Interviewer: How can a small helical protein grip a surface where greasy side chains lie among charged and polar groups that water already satisfies? That is the problem for this 66-residue minibinder against methylated-DNA--protein-cysteine methyltransferase from Tephritidae.

The target is: MLGTKQVILKSFGNKKPVRISYGLVGSQFGDIVLGFLKDANDAICYLHFAESEDKENRTNNYESLLQKRWPNALLLEDLNQARILADRIFSKEDMILNVMVSGTPFQEAVWNELLKIPSGQTCTYGDIADRIGKPNAVRAVGTAVGSNEISIVIPCHRVVSKNGDIKYGGGRTRKINLLKYEKEKSQSGN

The starting binder is: NRPVERAEQRLRFAERQIVRFHDLLAYFRDEGDREEFEEVRREYRDGLRKLRAAQRRLRRARAAAQ

Predicted complex (target, then binder):
């Protein structure tokens, strides 16, 4: 991840997607499940690390999760396009990435502030609360950070507690590896 | 049996997609949205292929479990 990513964040608002394309793809941080909207410039609406003890169960598990998340959308597997999109996410080149989120105004304010945290840097939950003008909402910020459905691209892994505790939906070790990778790349002039 | 269970889950997923294809075809026809209707119709052909593949996978899994 040497390139700068400009993330254009848009909201579903009260609209429901008709189609979600998806795929399971490998990454240097583990396998990821991508969900994206071809009719909205491949906007990413879902990025989760896949977790399974059984490789054959991975397809069934994440398809069930996608169906539960968007019960009325047509779910269209497209492994080739998922690979292309993953290559853009992890590219060494500067890229524009589109994301589409569904959240409350508070959640979206938090996610927009996460996007401002540069690779190789971190912020505290209190820093984010201050930046959205709600310094007394640190716990609610933590909940909003944890509700992020688009890992890596919306960089919730860059938010840390003031006391150094590590929490991450993709697991503590993965967050440590992501932060270490980003710090090493920033120090090499990337 | 895990292979049979996985094949059954894949079949149920494919069947639910067929229901959604039919719902969307009806919706876009009623709305007069010809472009979306034709797009869903093209995707439906791929959905049928996936349904047939899931059916074959289940038959093979059941035969192997005997």
């Amino acid at each position: 991840m040497l390139g700068t990513k400009q993330v254009i964040l848009k909201s579903f608002g009260n609209k429901k997607p008709v189609r979600i394309s998806y795929g399971l793809v490998g990454s240097q941080f583990g396998d990821i499940v991508l969900g994206f909207l071809k009719d909205a410039n491949d906007a990413i609406c879902y990025l989760h690390f896949a977790e399974s003890e059984d490789k054959e169960n991975r397809t069934n598990n994440y398809e069930s999760l996608l169906q539960k998340r968007w019960p009325n959308a047509l779910l269209l597997e497209d492994l080739n396009q998922a690979r292309i999109l993953a290559d853009r996410i992890f590219s060494k080149e500067d890229m524009i990435l589109n994301v589409m989120v569904s959240g409350t105004p508070f959640q979206e304010a938090v996610w927009n502030e996460l996007l401002k945290i540069p690779s190789g840097q971190t912020c505290t939950y209190g820093d984010i609360a201050d930046r959205i003008g709600k310094p007394n909402a640190v716990r609610a910020v933590g909940t909003a950070v944890g509700s992020n459905e688009i890992s890596i691209v919306i960089p919730c892994h860059r938010v840390v507690s003031k006391n150094g505790d590590i929490k991450y939906g993709g697991g503590r070790t993965r967050k440590i590896n992501l932060l270490k990778y980003e710090k090493e790349k920033s120090q090499s002039g990337n | 049996n895990r292979p049979v269970e996985r094949a059954e889950q894949r079949l149920r997923f494919a069947e639910r997609q067929i229901v959604r294809f039919h719902d969307l075809l009806a919706y876009f026809r009623d709305e007069g949205d010809r472009e979306e209707f034709e797009e869903v119709r093209r995707e439906y052909r791929d959905g049928l292929r996936k349904l047939r593949a899931a059916q074959r996978r289940l038959r093979r899994a059941r035969a192997a479990a005997q």

Designer: Every structure and binding outcome here is a computed prediction, with nothing measured experimentally. At the start, the binder's first helix lies across the target's Leu74, Leu75 and Leu76 and reaches its polar Asn60 and Gln67. The second helix offers acidic side chains to target Arg19.

Interviewer: Will the target be bound less tightly with tyrosine in place of the binder's Phe28?

Designer: No, more tightly, by prediction, so this becomes the running best. The phenylalanine, on the first helix, has no lasting contact, and tyrosine only grazes target Val18. Elsewhere, binder Gln17 gains a hydrogen bond to target Gln67, while binder Glu43 loses its salt bridge to target Arg19. The contacts give no clear explanation.

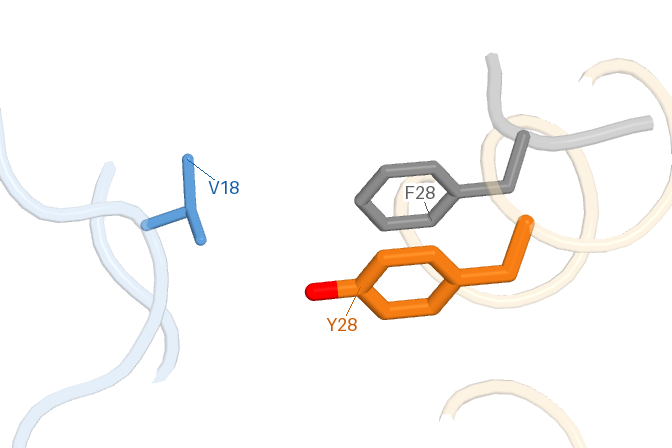
Tyrosine in place of Phe28 beside target Val18, with the old side chain gray, the new one orange and the target blue. The close-ups each come from a single predicted structure, whose polar contacts are dashed; the text follows the consensus of the predictions, so the two can differ.

Interviewer: Does glutamate in place of Asp23, with threonine in place of Glu36, leave the binder's affinity intact?

Designer: Predicted affinity actually increases, and both are carried forward. Position 23 makes no steady contact either way. On the second helix, position 36 gives up its salt bridge to target Arg19, but binder Glu39 and Glu43 each form one. They may be better placed for it, though neither mutation can be credited alone.

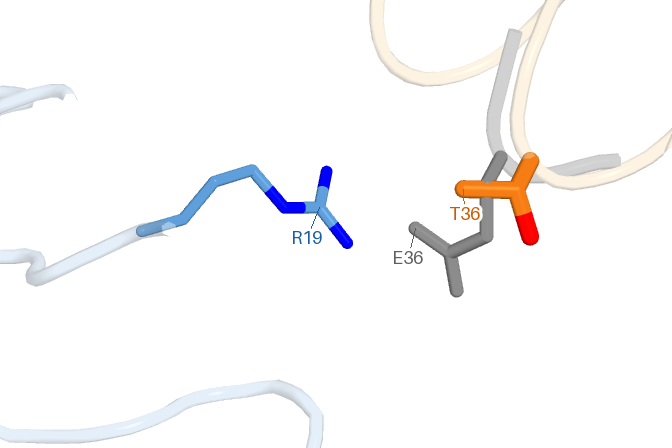
Threonine in place of Glu36, beside target Arg19.

Interviewer: What does valine in place of both Phe13 and Glu43 of the binder do to the strength of the complex?

Designer: It weakens the modelled complex greatly, so the running best stands. Phe13 lies against target Tyr22, Glu63, Gln67 and Leu75, whereas the shorter valine holds none of them. Val43 touches target Leu74 and Leu76 but cannot pair with Arg19, and the binder sits differently. Either loss could be responsible.

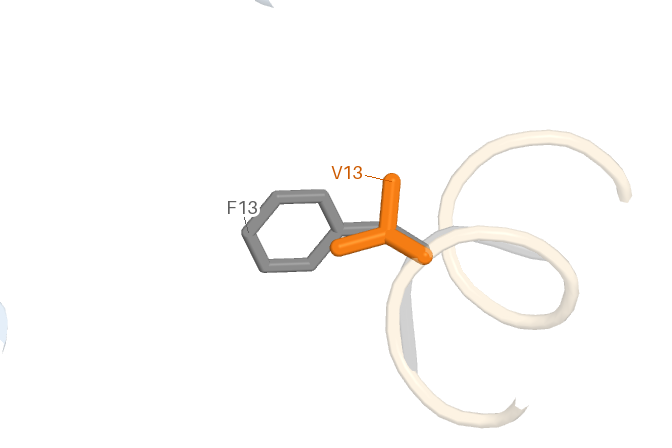
Valine in place of Phe13, with the earlier binder overlaid on the variant's pose.

Interviewer: How would you describe the impact of valine in place of binder Arg6, with lysine in place of Phe13?

Designer: Strongly negative in the prediction, and neither is kept. The binder can no longer be placed with confidence. Arg6 only brushes target Asn57 and Asn60 beforehand, so I suspect the exchange of a broad, well-packed ring for a flexible charge, but this step doesn't isolate it.

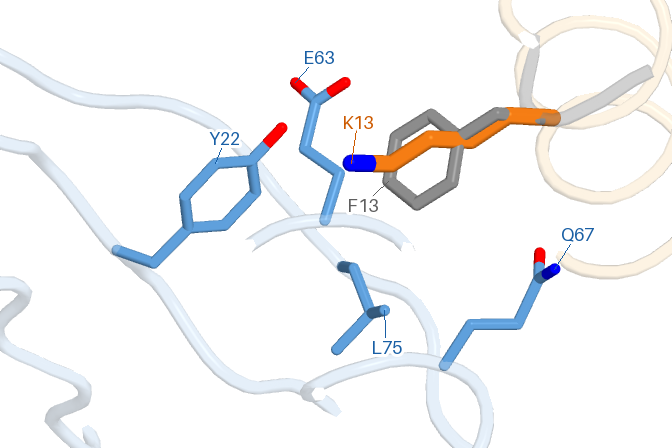
Lysine in place of Phe13, overlaid on the earlier pose with target Tyr22, Glu63, Gln67 and Leu75.

Interviewer: Will the target be held less tightly with serine in place of binder Val40?

Designer: Yes, far less tightly in the model, so valine stays. It rests against target Arg19 from the second helix, while the small, polar serine hardly reaches. Binder Phe13, Arg20 and Leu24 also lose some packing, which suggests that this valine helps seat the first helix too.

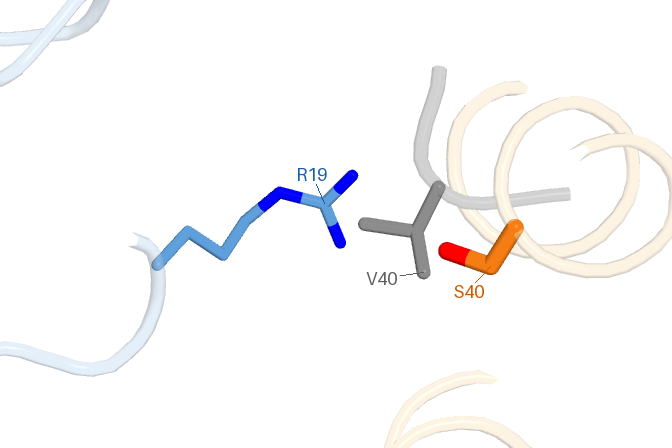
Serine in place of Val40, beside target Arg19.

Interviewer: Does the binder's affinity survive alanine in place of both Phe21 and Leu24?

Designer: It is actually predicted to rise, making a new running best. Position 21 keeps target Leu74 and releases Leu76, while position 24 trades target Val18, Arg19 and Leu74 for Pro17. Binder Tyr27 now meets target Lys16 and Pro17, and binder Tyr28 also reaches that proline, although binder Lys50 loses its salt bridge to target Glu77. Less bulk may let this end of the helix settle against the target.

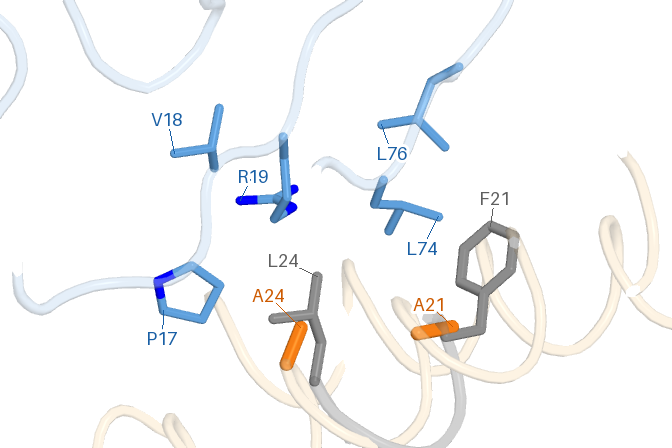
Alanine in place of Phe21 and Leu24, with target Pro17, Val18, Arg19, Leu74 and Leu76.

Interviewer: What does alanine in place of binder Tyr27 do to the complex?

Designer: It sharply weakens predicted binding and is dropped. The tyrosine lies against target Lys16 and Pro17, and with alanine no reliable arrangement emerges. Aromatic rings pack well on proline and on lysine's carbon chain, a surface that a methyl group probably cannot cover.

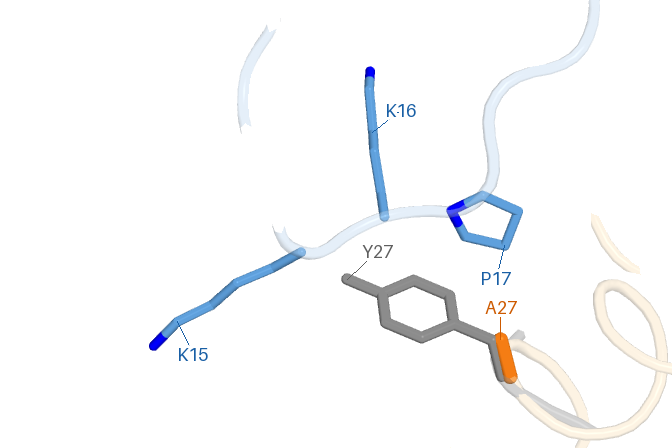
Alanine in place of Tyr27, overlaid on the earlier pose with target Lys15, Lys16 and Pro17.

Interviewer: How would you describe the impact of glutamine in place of binder Arg6?

Designer: Negligible for predicted binding, so the running best is unchanged. Both side chains merely skim target Asn57 and Asn60. The positive charge near the start of the first helix seems to contribute little in this design.

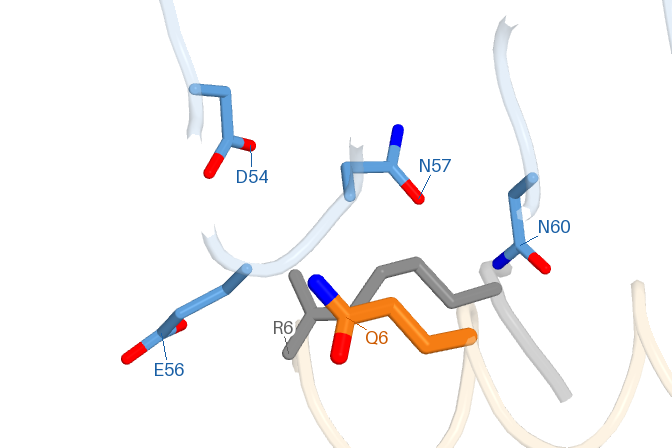
Glutamine in place of Arg6, near target Asp54, Glu56, Asn57 and Asn60.

Interviewer: Will the target be bound less tightly with lysine in place of binder Tyr27?

Designer: Yes, much less tightly, the prediction says, and tyrosine remains. The packing on target Lys16 and Pro17 gives way to an uncertain placement of the whole binder. Lysine has length but no flat face, and its charge may be unwelcome beside the target's lysines.

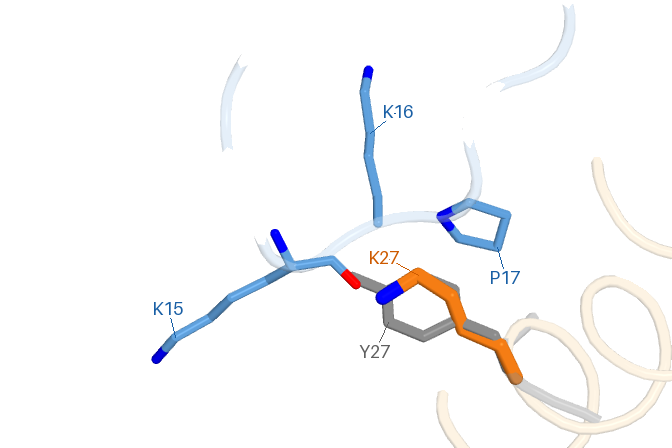
Lysine in place of Tyr27, overlaid on the earlier pose with target Lys15, Lys16 and Pro17.

Interviewer: Does histidine in place of Arg6 leave the binder's affinity intact?

Designer: Yes, computed affinity is about the same, and the mutation isn't adopted. Arginine's faint contacts with target Asn57 and Asn60 become a faint one with Asn60 alone, so there is apparently little to lose.

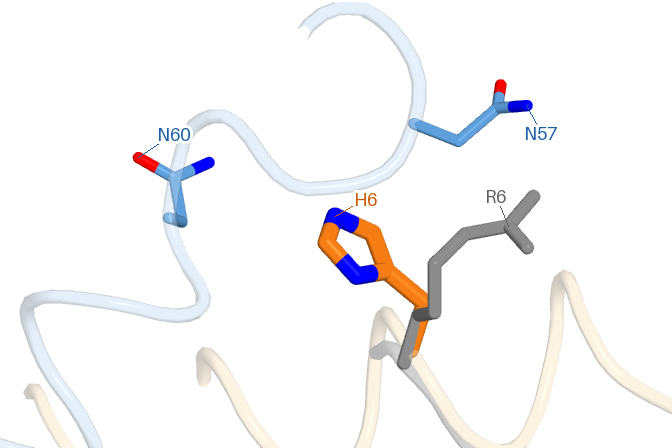
Histidine in place of Arg6, near target Asn57 and Asn60.

Interviewer: What happens to the strength of the complex with serine in place of binder Arg20 and tyrosine in place of Val40?

Designer: It falls steeply in the model, and both are discarded. Arg20 hydrogen-bonds to target Asn72 and the backbone of Pro71, and lies along Asn72, Ala73 and Leu74. Serine is probably too short for that, while tyrosine may crowd target Arg19 where valine fits. The variant has no dependable pose, and the two effects can't be separated.

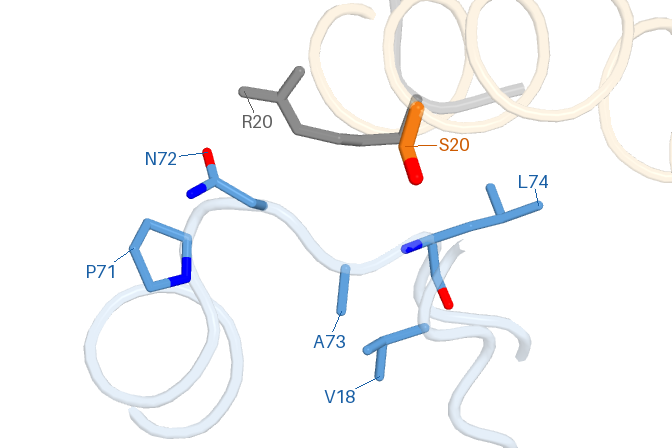
Serine in place of Arg20, overlaid on the earlier pose with target Val18 and Pro71 through Leu74.

Interviewer: How would you rate the impact of tyrosine in place of binder Arg6?

Designer: Negligible, going by the prediction, so arginine stays. The ring just grazes target Asn60, much as arginine grazes Asn57 and Asn60. Even a large aromatic seems to find nothing to settle on at this polar edge.

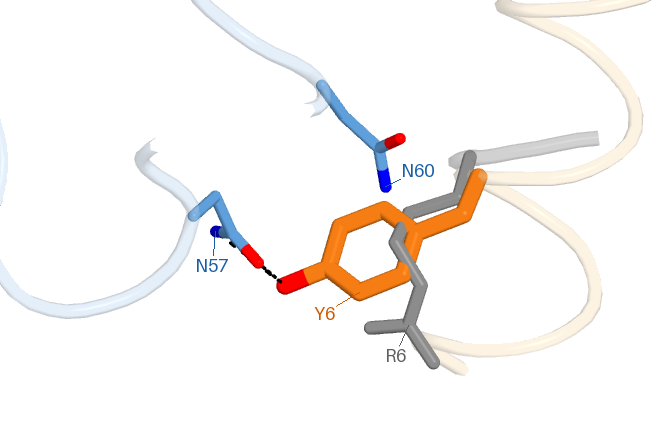
Tyrosine in place of Arg6, near target Asn57 and Asn60.

Interviewer: Will the grip on the target loosen with asparagine in place of binder Tyr27?

Designer: Yes, it is expected to loosen greatly, and the running best stands. Where tyrosine covers target Lys16 and Pro17, asparagine leaves the binder without a convincing position. Small, charged and polar replacements all fare badly, which points to a need for the ring's broad surface.

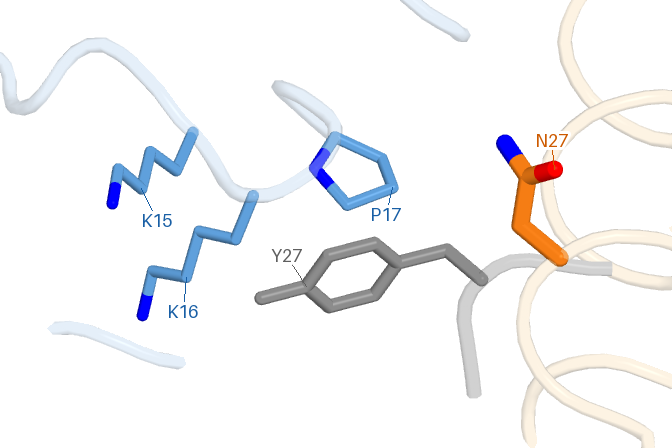
Asparagine in place of Tyr27, overlaid on the earlier pose with target Lys15, Lys16 and Pro17.

Interviewer: Does serine in place of Arg16 preserve the binder's affinity?

Designer: No, predicted affinity drops, so it isn't kept. Arginine packs against target Gln67, and serine hydrogen-bonds to it instead. Binder Gln9 also gains a hydrogen bond to target Ser64, and binder Gln17 reaches target Leu74. These gains don't explain a decline, though exposed hydrogen bonds compete with water and may not repay the lost packing.

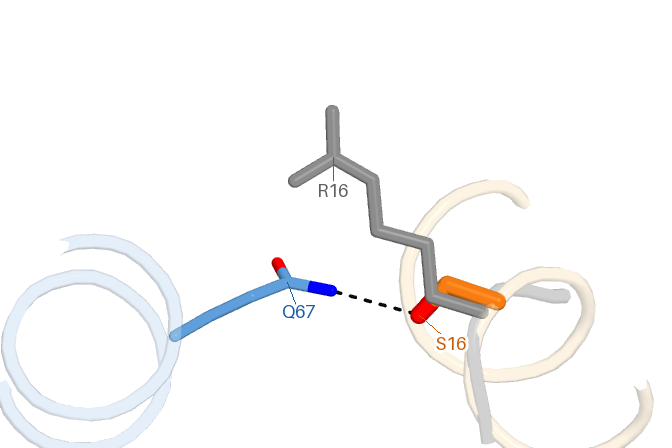
Serine in place of Arg16, beside target Gln67.

Interviewer: What does methionine in place of binder Gln17 do to the strength of the complex?

Designer: It strengthens the modelled complex and joins the running best. Glutamine hydrogen-bonds to target Gln67 and the backbone of Leu75. Methionine gives up those bonds and packs against both Leu74 and Leu75, where a flexible, nonpolar chain plausibly suits the leucines better. Farther along, binder Ala24 and Tyr27 leave target Pro17, Tyr27 also leaves target Lys16, and binder Tyr27 and Tyr28 settle on target Val18.

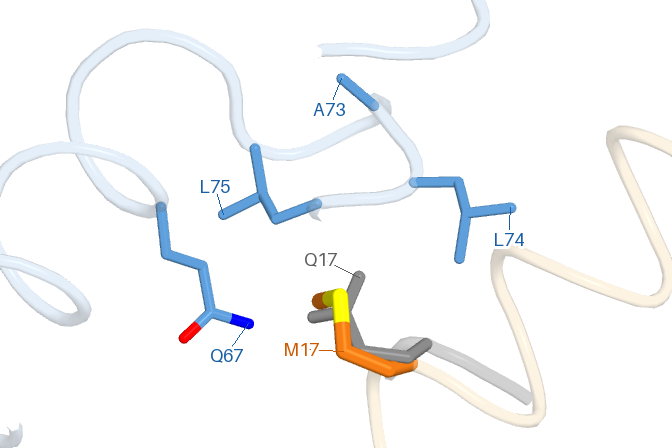
Methionine in place of Gln17, with target Gln67, Ala73, Leu74 and Leu75.

Interviewer: How would you describe the impact of leucine in place of binder Arg6, with glutamate in place of Tyr28?

Designer: Very negative by prediction, so both are rejected. In the running best, Arg6 now forms a salt bridge with target Glu56, while Tyr28 rests on target Val18 and Arg19 and hydrogen-bonds to Asp39. The variant has no trustworthy placement. Glutamate removes the ring and may repel that aspartate, but leucine cannot make the salt bridge, so either could contribute.

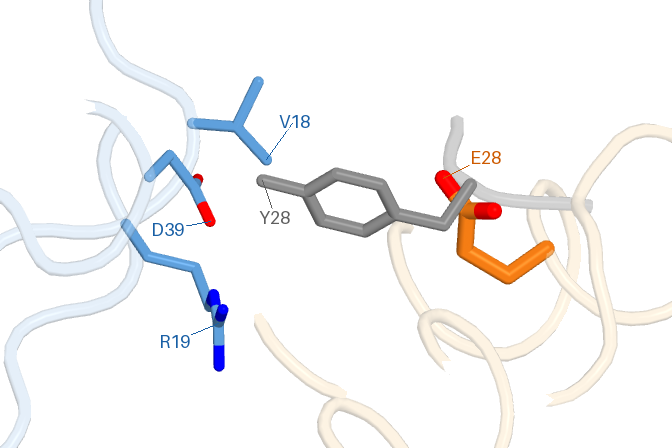
Glutamate in place of Tyr28, overlaid on the earlier pose with target Val18, Arg19 and Asp39.

Interviewer: Will the target be bound less tightly with tryptophan in place of binder Arg20?

Designer: Yes, far less tightly as modelled, and arginine stays. Tryptophan loses the hydrogen bond to target Pro71, bonds instead to the backbones of Pro17 and Asn72, and lies against Pro17, Val18, Arg19 and Leu74. Those contacts belong to a different pose, suggesting that the rigid ring cannot follow the target's loop as arginine does.

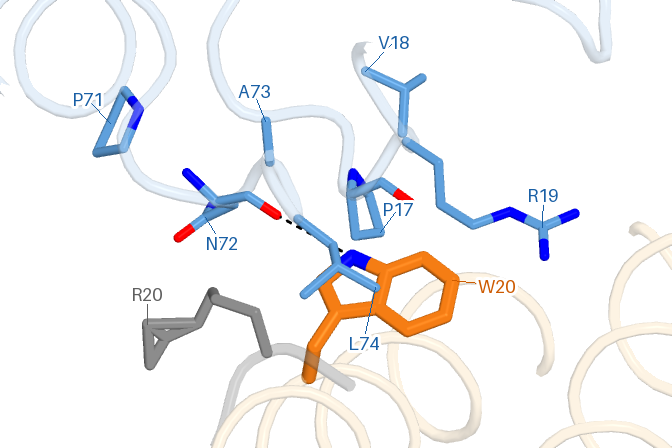
Tryptophan in place of Arg20, with target Pro17 through Arg19 and Pro71 through Leu74.

Interviewer: Which design comes out best overall?

Designer: The one carrying Met17, Ala21, Glu23, Ala24, Tyr28 and Thr36. It is predicted to bind far better than the start, with a confidently modelled interface.

Its sequence is: NRPVERAEQRLRFAERMIVRAHEALAYYRDEGDRETFEEVRREYRDGLRKLRAAQRRLRRARAAAQ

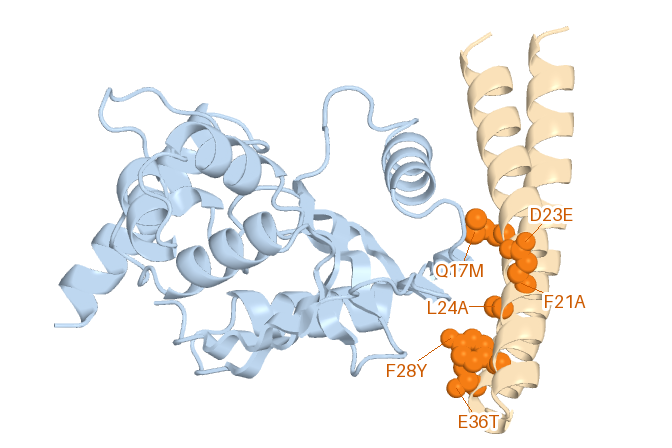
The whole final complex, with the target pale blue, the binder pale orange and side chains that differ from the start as orange spheres.

Interviewer: So what does this target want from a binder?

Designer: The predictions favor a first helix with nonpolar packing at its center: an aromatic at 13 against target Glu63 and Leu75, and methionine at 17 over target Leu74 and Leu75. They favor arginine at 16 beside target Gln67, and at 20 along the target's loop from Pro71 to Ala73. Alanines at 21 and 24 do well as a pair, with tyrosines at 27 and 28 reaching target Val18. On the second helix, the preferred arrangement meets target Arg19 with a compact valine at 40 and glutamates at 39 and 43.

Binder position 6 tolerates glutamine, histidine and tyrosine, at least before Met17 arrives, but gains nothing from them. The predictions argue against removing the ring at 27, putting serine at 16 or 40, or putting tryptophan at 20. Losing the rings at 13 and 28 also looks costly, though that evidence comes only from paired mutations.